NudJ is a phosphatase from Gammaproteobacteria. The site in question is a largely helical patch toward its C-terminal end, and the binder was a 113-residue nanobody.

Target sequence: MSSIHVTVAAIIVKKDDKDHQYLIVEERNSKGKTVYNQPAGHVEPEESIEQAVIREVYEETGLNFTPQFLVGNYFLSPATNGKHYLRFCFYGEVEDCSKLAPQDDDIVAAHWMSLEQIVGLGRQLRSALVLQCLSDFLDNKRYPLSQFHFTSNELELADLCYTRLPSNKDG

Starting nanobody: DVQLQASGGGSVQAGGSLRLSCVASQNISSIEFMGWYRQVPGSQRERVALIGGGFTLYAGSVEGRFTISRDNAKNSIYLQMNNLKPEDSAVYYCRAYKGGPYWGQGTQVTVSS

In silico complex, binder last:
């Protein structure tokens, strides 16, 4: 049984007189191939979904991200690599667009790109989810962050009648 | 400014097929992405299929049954709808995004059981 990867992604817009530009990261995958993605990554244990997206944007771009709303959640099962992903895509803002400084070794650079440039990347995009999230954003899909709840340290096995979360060895 | 003309709607029995067409007034090679949406009365318009950037995307409810395609020479996109179900009955809209959204007029699809 395969595990499900919970991930977050961010739509970050820099306004221009004519065009909106979107923050796109140029990354190198484990096989050394260059791909382009929204700032994105895995949710880690013991952090909230919102904390994960703030952390991933900082790690990949050096920017301090303030999420404003959820654009959507997307279950990709299976992805072309045989894995399964649940992605939460946020729209949010950054205070200083001029200070791109990727912190992660896997990130080659961060770029501001117009929608035309992003579409022109074609199959260099990490996945179809980049376009799907952008299309939903442009369709004004906006869902409140108040739906997200973070609860920790509530489990005592003796007091509960349900199973604990599965480990990777179970899958 | 992009004008879109959708056609090909009609009535079919469940299990049948229809092909929708959408012709654009401009060269679609310059359009960032295009798609098909559908709406039943009283509901939000939902995206059924999207094409652009070398990708196609489908709503889960139509995956495996519907195919979006693009013909740049004819300035057209198409939606091939196979194995139609009564829940596919809706007004179908063609949409293009080029610096902003543009919508075609709807074409009615009715699937009877």
């Amino acid at each position: 049984m395969s595990s499900i990867h919970v991930t977050v992604a961010a739509i970050i817009v820099k306004k221009d007189d004519k065009d909106h530009q979107y923050l796109i990261v140029e990354e190198r995958n484990s096989k050394g191939k260059t791909v382009y993605n929204q700032p994105a990554g895995h949710v880690e244990p013991e952090e909230s979904i919102e904390q994960a997206v703030i952390r991933e944007v900082y790690e990949e771009t050096g920017l301090n991200f303030t999420p404003q709303f959820l654009v959507g959640n997307y279950f990709l099962s299976p992805a072309t690599n045989g894995k399964h992903y649940l992605r939460f895509c946020f729209y949010g803002e950054v205070e200083d667009c001029s200070k791109l400084a990727p912190q992660d070794d896997d990130i080659v650079a961060a770029h501001w790109m117009s929608l035309e440039q992003i579409v022109g990347l074609g199959r260099q995009l990490r996945s179809a989810l980049v376009l799907q999230c952008l299309s939903d954003f442009l369709d004004n899909k906006r869902y409140p962050l108040s739906q997200f709840h973070f609860t920790s340290n509530e489990l005592e096995l003796a007091d509960l009648c349900y199973t604990r979360l599965p480990s990777n060895k179970d899958g | 400014d992009v004008q879109l003309q959708a056609s090909g709607g009609g009535s079919v029995q469940a299990g049948g097929s229809l092909r929708l067409s959408c012709v654009a007034s401009q060269n679609i090679s310059s359009i960032e992405f295009m798609g098909w949406y559908r709406q039943v009365p009283g509901s939000q318009r939902e995206r059924v299929a999207l094409i652009g950037g070398g990708f196609t995307l489908y709503a889960g409810s139509v995956e495996g049954r519907f195919t979006i395609s693009r013909d740049n020479a004819k300035n057209s996109i198409y939606l091939q709808m196979n194995n139609l179900k009564p829940e596919d009955s809706a007004v179908y809209y063609c949409r293009a995004y080029k610096g902003g959204p543009y919508w075609g007029q709807g074409t009615q699809v009715t699937v009877s059981s």

Residues are numbered sequentially along each chain, not by an antibody scheme. Every structure here was modeled, so each effect on binding is a prediction, not a measurement.

The target's site combined hydrophobic residues (Leu115, Val119, Leu131, Leu138), acidic ones (Glu116, Asp136, Asp139) and a loop containing Gly122 and Arg123. The nanobody met it with CDR1 (Glu32, Phe33), CDR2 (Gly54, Phe55, Leu57), CDR3 (Arg95, Tyr97) and the framework (Tyr37, Arg47). Each variant carried substitutions in the baseline, the best nanobody up to that point.

Under Gly53→Ile, predicted affinity fell sharply. This CDR2 glycine had grazed target Val119, Gly122, Arg123 and Leu131, and the variant had no reliable pose. A branched side chain may not fit so close to the target.

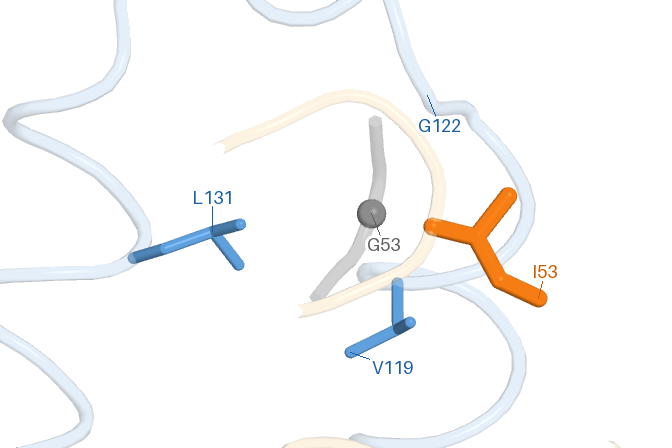
Gly53→Ile overlaid on the baseline pose near target Val119, Gly122 and Leu131, with the old side chain gray, the new one orange and target residues blue. In every panel, a dashed line is a polar contact in that particular model; a bond that most other predictions lack is treated as absent in the text.

Modeled affinity following Phe33→Ser decreased greatly. The ring had rested on target Leu115 and Val119, whereas serine hydrogen-bonded to the backbone of target Glu116. The nanobody shifted, losing its hydrogen bonds to target Ser135 and Arg123. A polar contact was apparently a poor trade for hydrophobic cover.

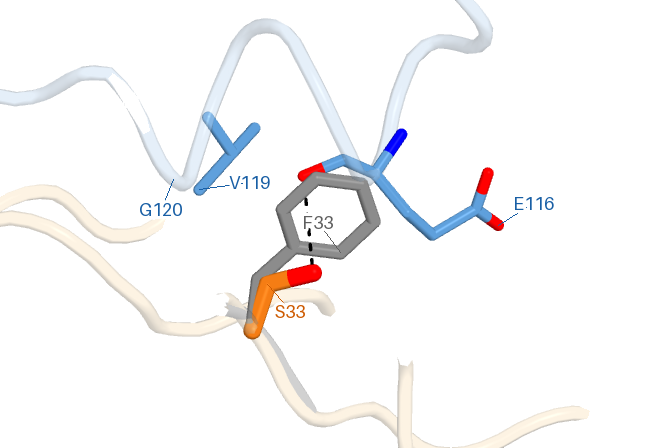
Phe33→Ser near target Glu116, Val119 and Gly120, with the old binder overlaid on the new pose.

Arg95→Gln with Tyr97→Gln seemed to hurt predicted binding badly, leaving no trustworthy pose. Arginine had formed a salt bridge with target Asp139, and tyrosine had lain against target Leu115 and Leu138. Glutamine offers neither charge nor ring, and either loss could have mattered.

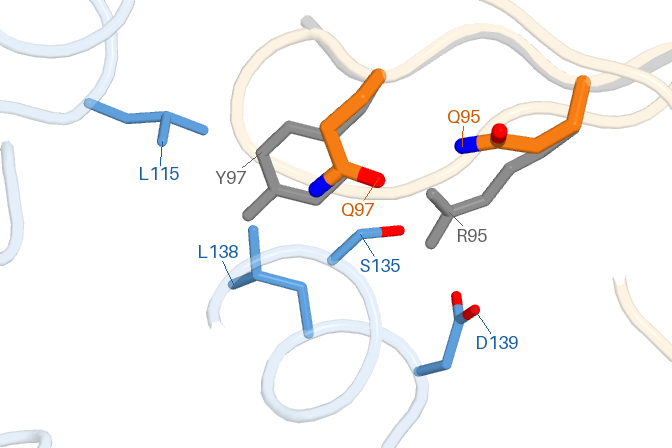
Arg95→Gln and Tyr97→Gln overlaid near target Leu115, Leu138 and Asp139.

The variant with Leu50→Tyr and Phe55→Gly was predicted to be a far weaker binder, and its placement was uncertain. In CDR2, Leu50 had only brushed target Leu131 and Ser135, while Phe55 had spread across target Arg123, Leu125, Ser127, Ala128 and Leu131. Removing that ring was a plausible cause, though the bulkier tyrosine may have contributed.

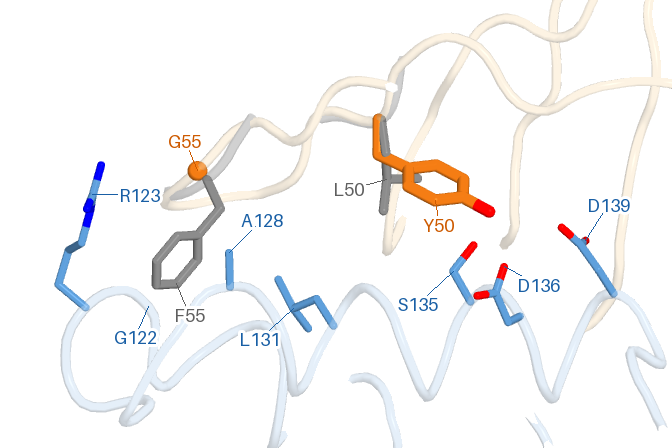
Leu50→Tyr and Phe55→Gly overlaid near target Arg123, Ala128, Leu131 and Ser135.

For Gly52→Val with Leu57→Ile, computed binding was much lower, with no convincing pose. Gly52 had skimmed target Leu131, and Leu57 had leaned on target Ala128 and Gln132. Both replacements branch next to the backbone, which might have crowded CDR2.

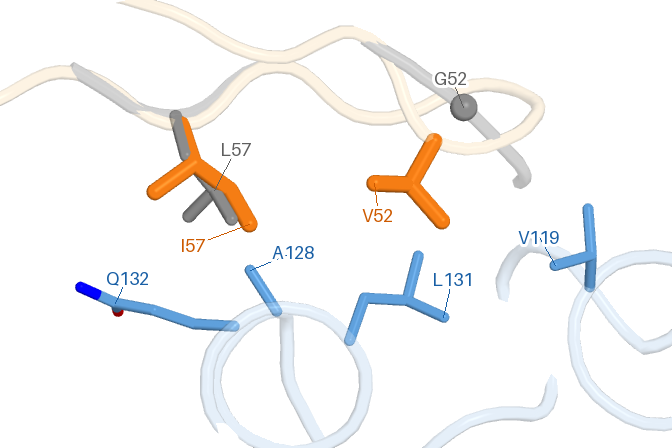
Gly52→Val and Leu57→Ile overlaid near target Ala128, Leu131 and Gln132.

After Tyr97→Ile, the nanobody was expected to hold on far more loosely. Tyrosine had covered target Leu115 and Leu138, but isoleucine yielded no dependable pose. Being hydrophobic was apparently not enough here.

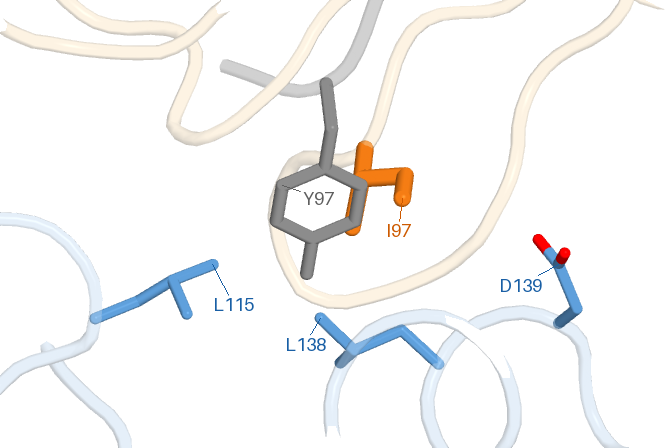
Tyr97→Ile near target Leu115, Leu138 and Asp139.

Under Glu32→Leu with Phe55→Asn, predicted affinity moved steeply downward. Leu32 sat against target Leu115 and Glu116, as glutamate had. Asn55 hydrogen-bonded to the backbone of target Gly122 and still touched Leu131, but gave up the ring's other contacts. That shrunken footprint was the likelier cause, though neither substitution was tested alone.

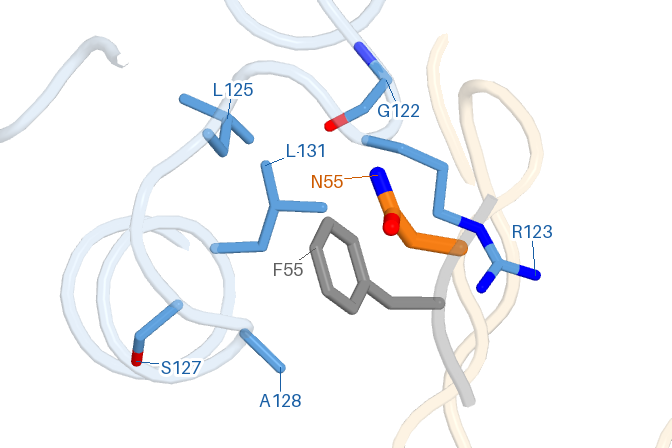
Phe55→Asn near target Gly122, Arg123, Ala128 and Leu131.

Modeled affinity following Phe33→Ser with Tyr97→Phe dropped a long way, and no pose was credible. Both original rings had touched target Leu115. Ser33 had already done badly alone, so this said little about phenylalanine at 97.

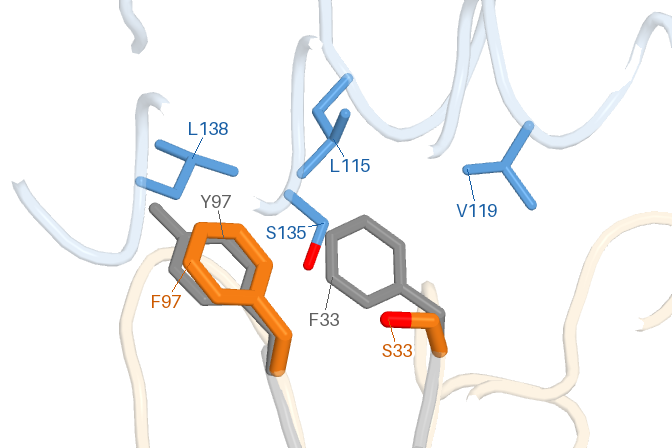
Phe33→Ser and Tyr97→Phe overlaid near target Leu115, Val119 and Leu138.

Phe33→Ile with Gly54→Ala looked very harmful to predicted binding and left the pose unresolved. Isoleucine reshaped the side chain that had met target Leu115 and Val119, while alanine may have strained the CDR2 backbone where Gly54 had hydrogen-bonded to target Arg123. Their effects could not be separated.

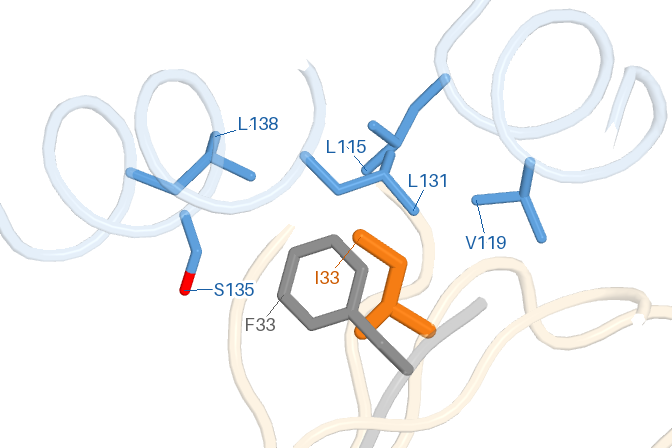
Phe33→Ile near target Leu115, Val119 and Leu138.

The variant with Phe33→Leu and Arg95→Lys was predicted to be a stronger binder and became the baseline. Leucine kept the contacts with target Leu115 and Val119, and lysine kept the salt bridge to target Asp139. The nanobody's Arg47 now paired with Asp139 too, although its Glu32 came close to the like-charged target Glu116. The pair preserved the chemistry while perhaps refining the fit, and neither could be credited alone.

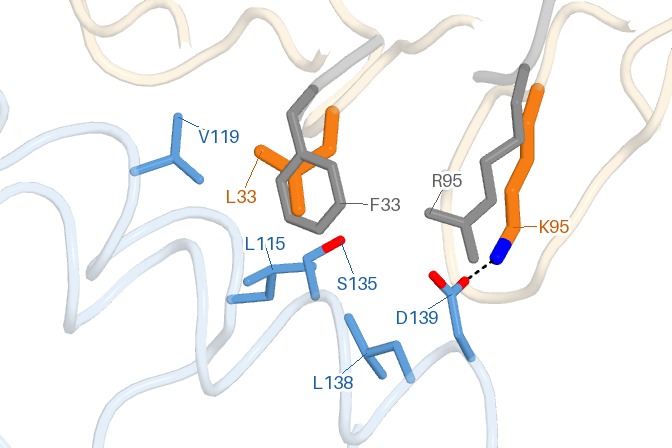
Phe33→Leu and Arg95→Lys near target Leu115, Val119 and Asp139.

For Glu32→Asp, computed binding was higher, and this too was carried forward. Glutamate had pressed against target Leu115 and Glu116; the shorter aspartate merely grazed target Val119, probably easing repulsion between the acids. The nanobody's Ile31 gained contact with target Gly120 and its Leu50 with target Ser135, while its Leu33 let go of Val119.

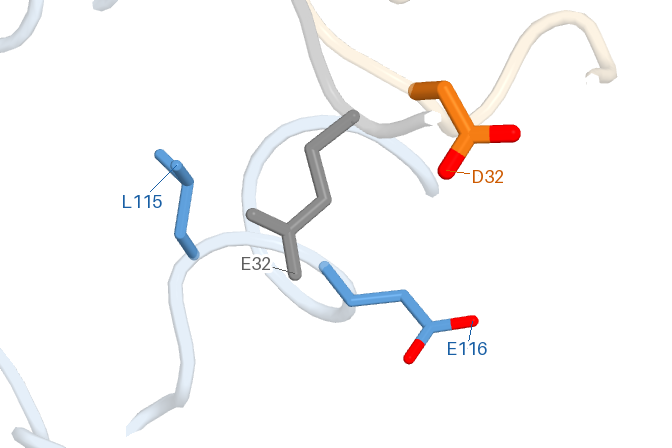
Glu32→Asp near target Leu115 and Glu116.

After Gly53→Tyr, the nanobody's expected grip was much looser than the baseline's, with no reliable placement. Glycine had lain lightly against target Val119, Gly122 and Arg123. As with isoleucine, there seemed to be no room for a large side chain.

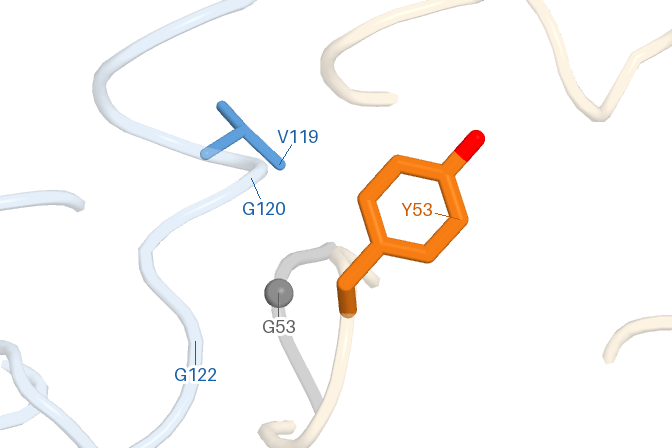
Gly53→Tyr overlaid near target Val119, Gly120 and Gly122.

Under Leu33→Thr, predicted affinity dropped heavily. Leucine had rested on target Leu115. Threonine, in a different pose, hydrogen-bonded to the backbone of target Glu116 and Gly120 and touched Val119. Like serine, it suggested that a small polar residue could not anchor the original arrangement.

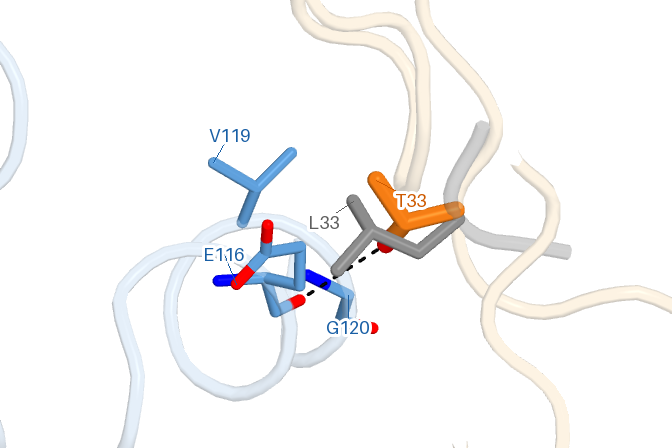
Leu33→Thr near target Glu116, Val119 and Gly120, with the old binder overlaid on the new pose.

Modeled affinity following Tyr97→Thr was roughly maintained, and the baseline kept its tyrosine. That residue touched target Leu115 and Leu138 and by now also hydrogen-bonded to target Asp139. Threonine retained only Leu115, so the contacts did not explain the tolerance.

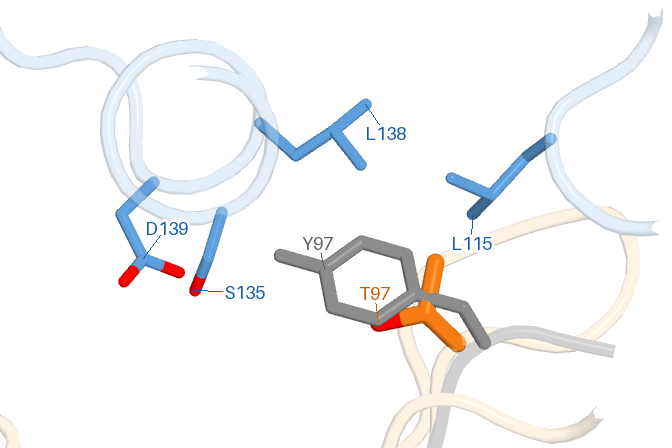
Tyr97→Thr near target Leu115, Leu138 and Asp139.

Gly54→Asn with Tyr97→Val appeared to damage predicted binding severely, with no believable pose. Valine could not supply tyrosine's hydrogen bond to target Asp139, but similarly sized threonine had been tolerated. That cast suspicion, without proof, on replacing the glycine whose backbone bonded to target Arg123.

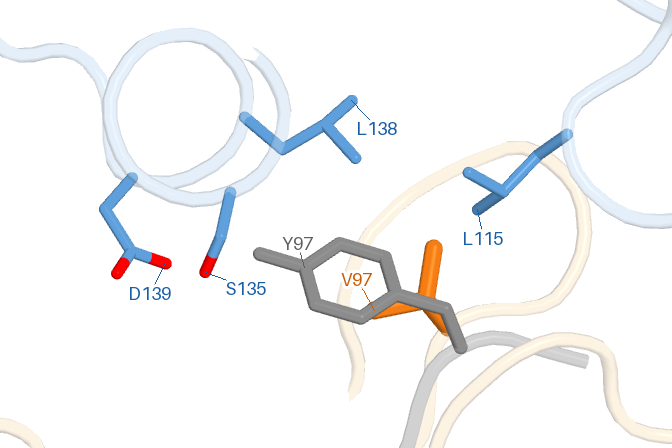
Tyr97→Val near target Leu115, Leu138 and Asp139.

The variant with Leu50→His and Leu57→Thr was predicted to be a weaker binder. Leu50 had sat against target Ser135, which histidine only brushed, and Thr57 kept target Gln132 but lost Ala128. The nanobody's Asp32 also moved against target Leu115 and Glu116. Looser CDR2 packing or renewed repulsion could have been responsible.

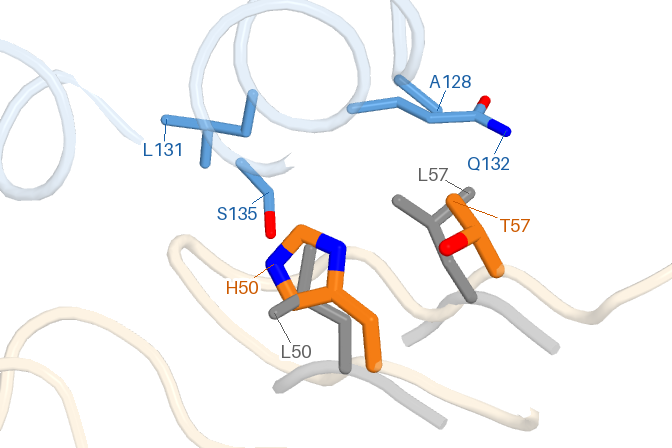
Leu50→His and Leu57→Thr near target Ala128, Gln132 and Ser135.

For Lys95→Tyr, computed binding was far lower, and the pose was in doubt. A bulky neutral ring replaced lysine's salt bridge to target Asp139, suggesting that this position needed a flexible, positive side chain.

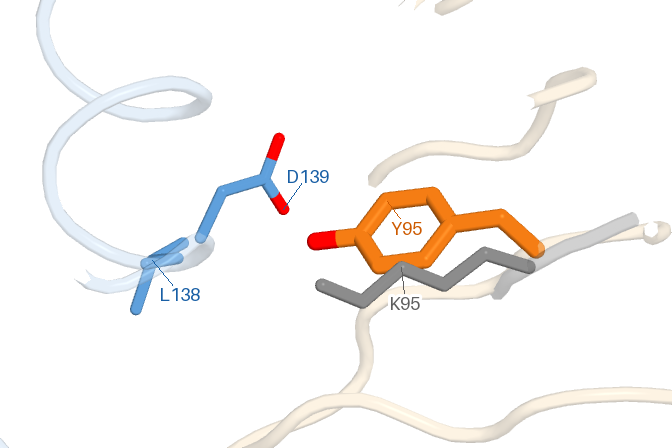
Lys95→Tyr overlaid near target Leu138 and Asp139.

After Tyr97→Leu, the nanobody was expected to hold on more loosely. Leucine kept target Leu138 but lost Leu115 and the hydrogen bond to Asp139, while the nanobody's Leu33 regained target Val119. Since threonine had kept Leu115 and fared better, that contact may have been the more valuable one.

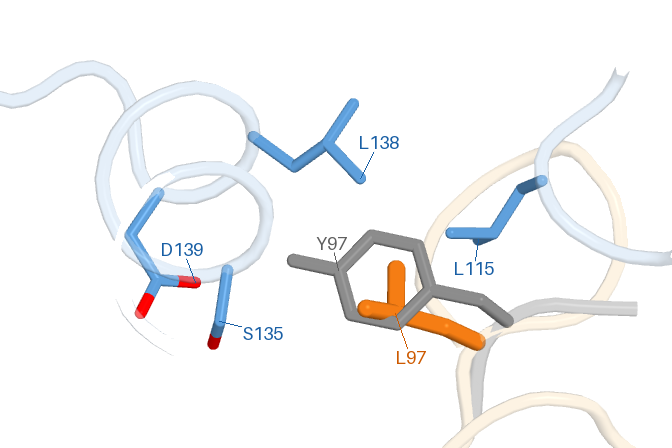
Tyr97→Leu near target Leu115, Leu138 and Asp139.

The best design overall carried Glu32→Asp, Phe33→Leu and Arg95→Lys. It had a confidently modeled interface and was predicted to bind far better than the starting nanobody.

Final nanobody: DVQLQASGGGSVQAGGSLRLSCVASQNISSIDLMGWYRQVPGSQRERVALIGGGFTLYAGSVEGRFTISRDNAKNSIYLQMNNLKPEDSAVYYCKAYKGGPYWGQGTQVTVSS

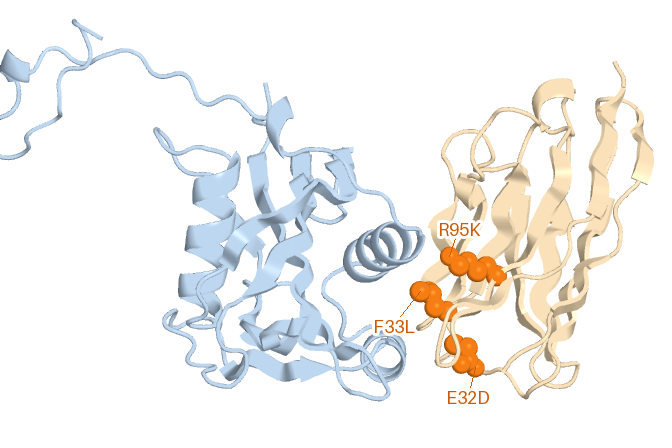
The final complex, with the target pale blue, the binder pale orange and side chains that differ from the start as orange spheres.

Against this target, the predictions favor hydrophobic cover beside positive charge. Target Leu115 is best met by leucine or phenylalanine at binder position 33, with Tyr97 bridging it to target Leu138; threonine is tolerated at 97, but isoleucine and leucine fare worse. Target Asp136 and Asp139 suit the binder's Arg47 and a basic residue at 95, with its Tyr37 adding a hydrogen bond. Near target Glu116, aspartate is preferred to glutamate at binder position 32.

In CDR2, the predictions favor glycine at 53 and, on evidence from paired substitutions only, the broad ring of Phe55, glycines at 52 and 54, and leucines at 50 and 57. The things to avoid are bulk at 53, small polar residues at 33, and loss of the positive charge at 95.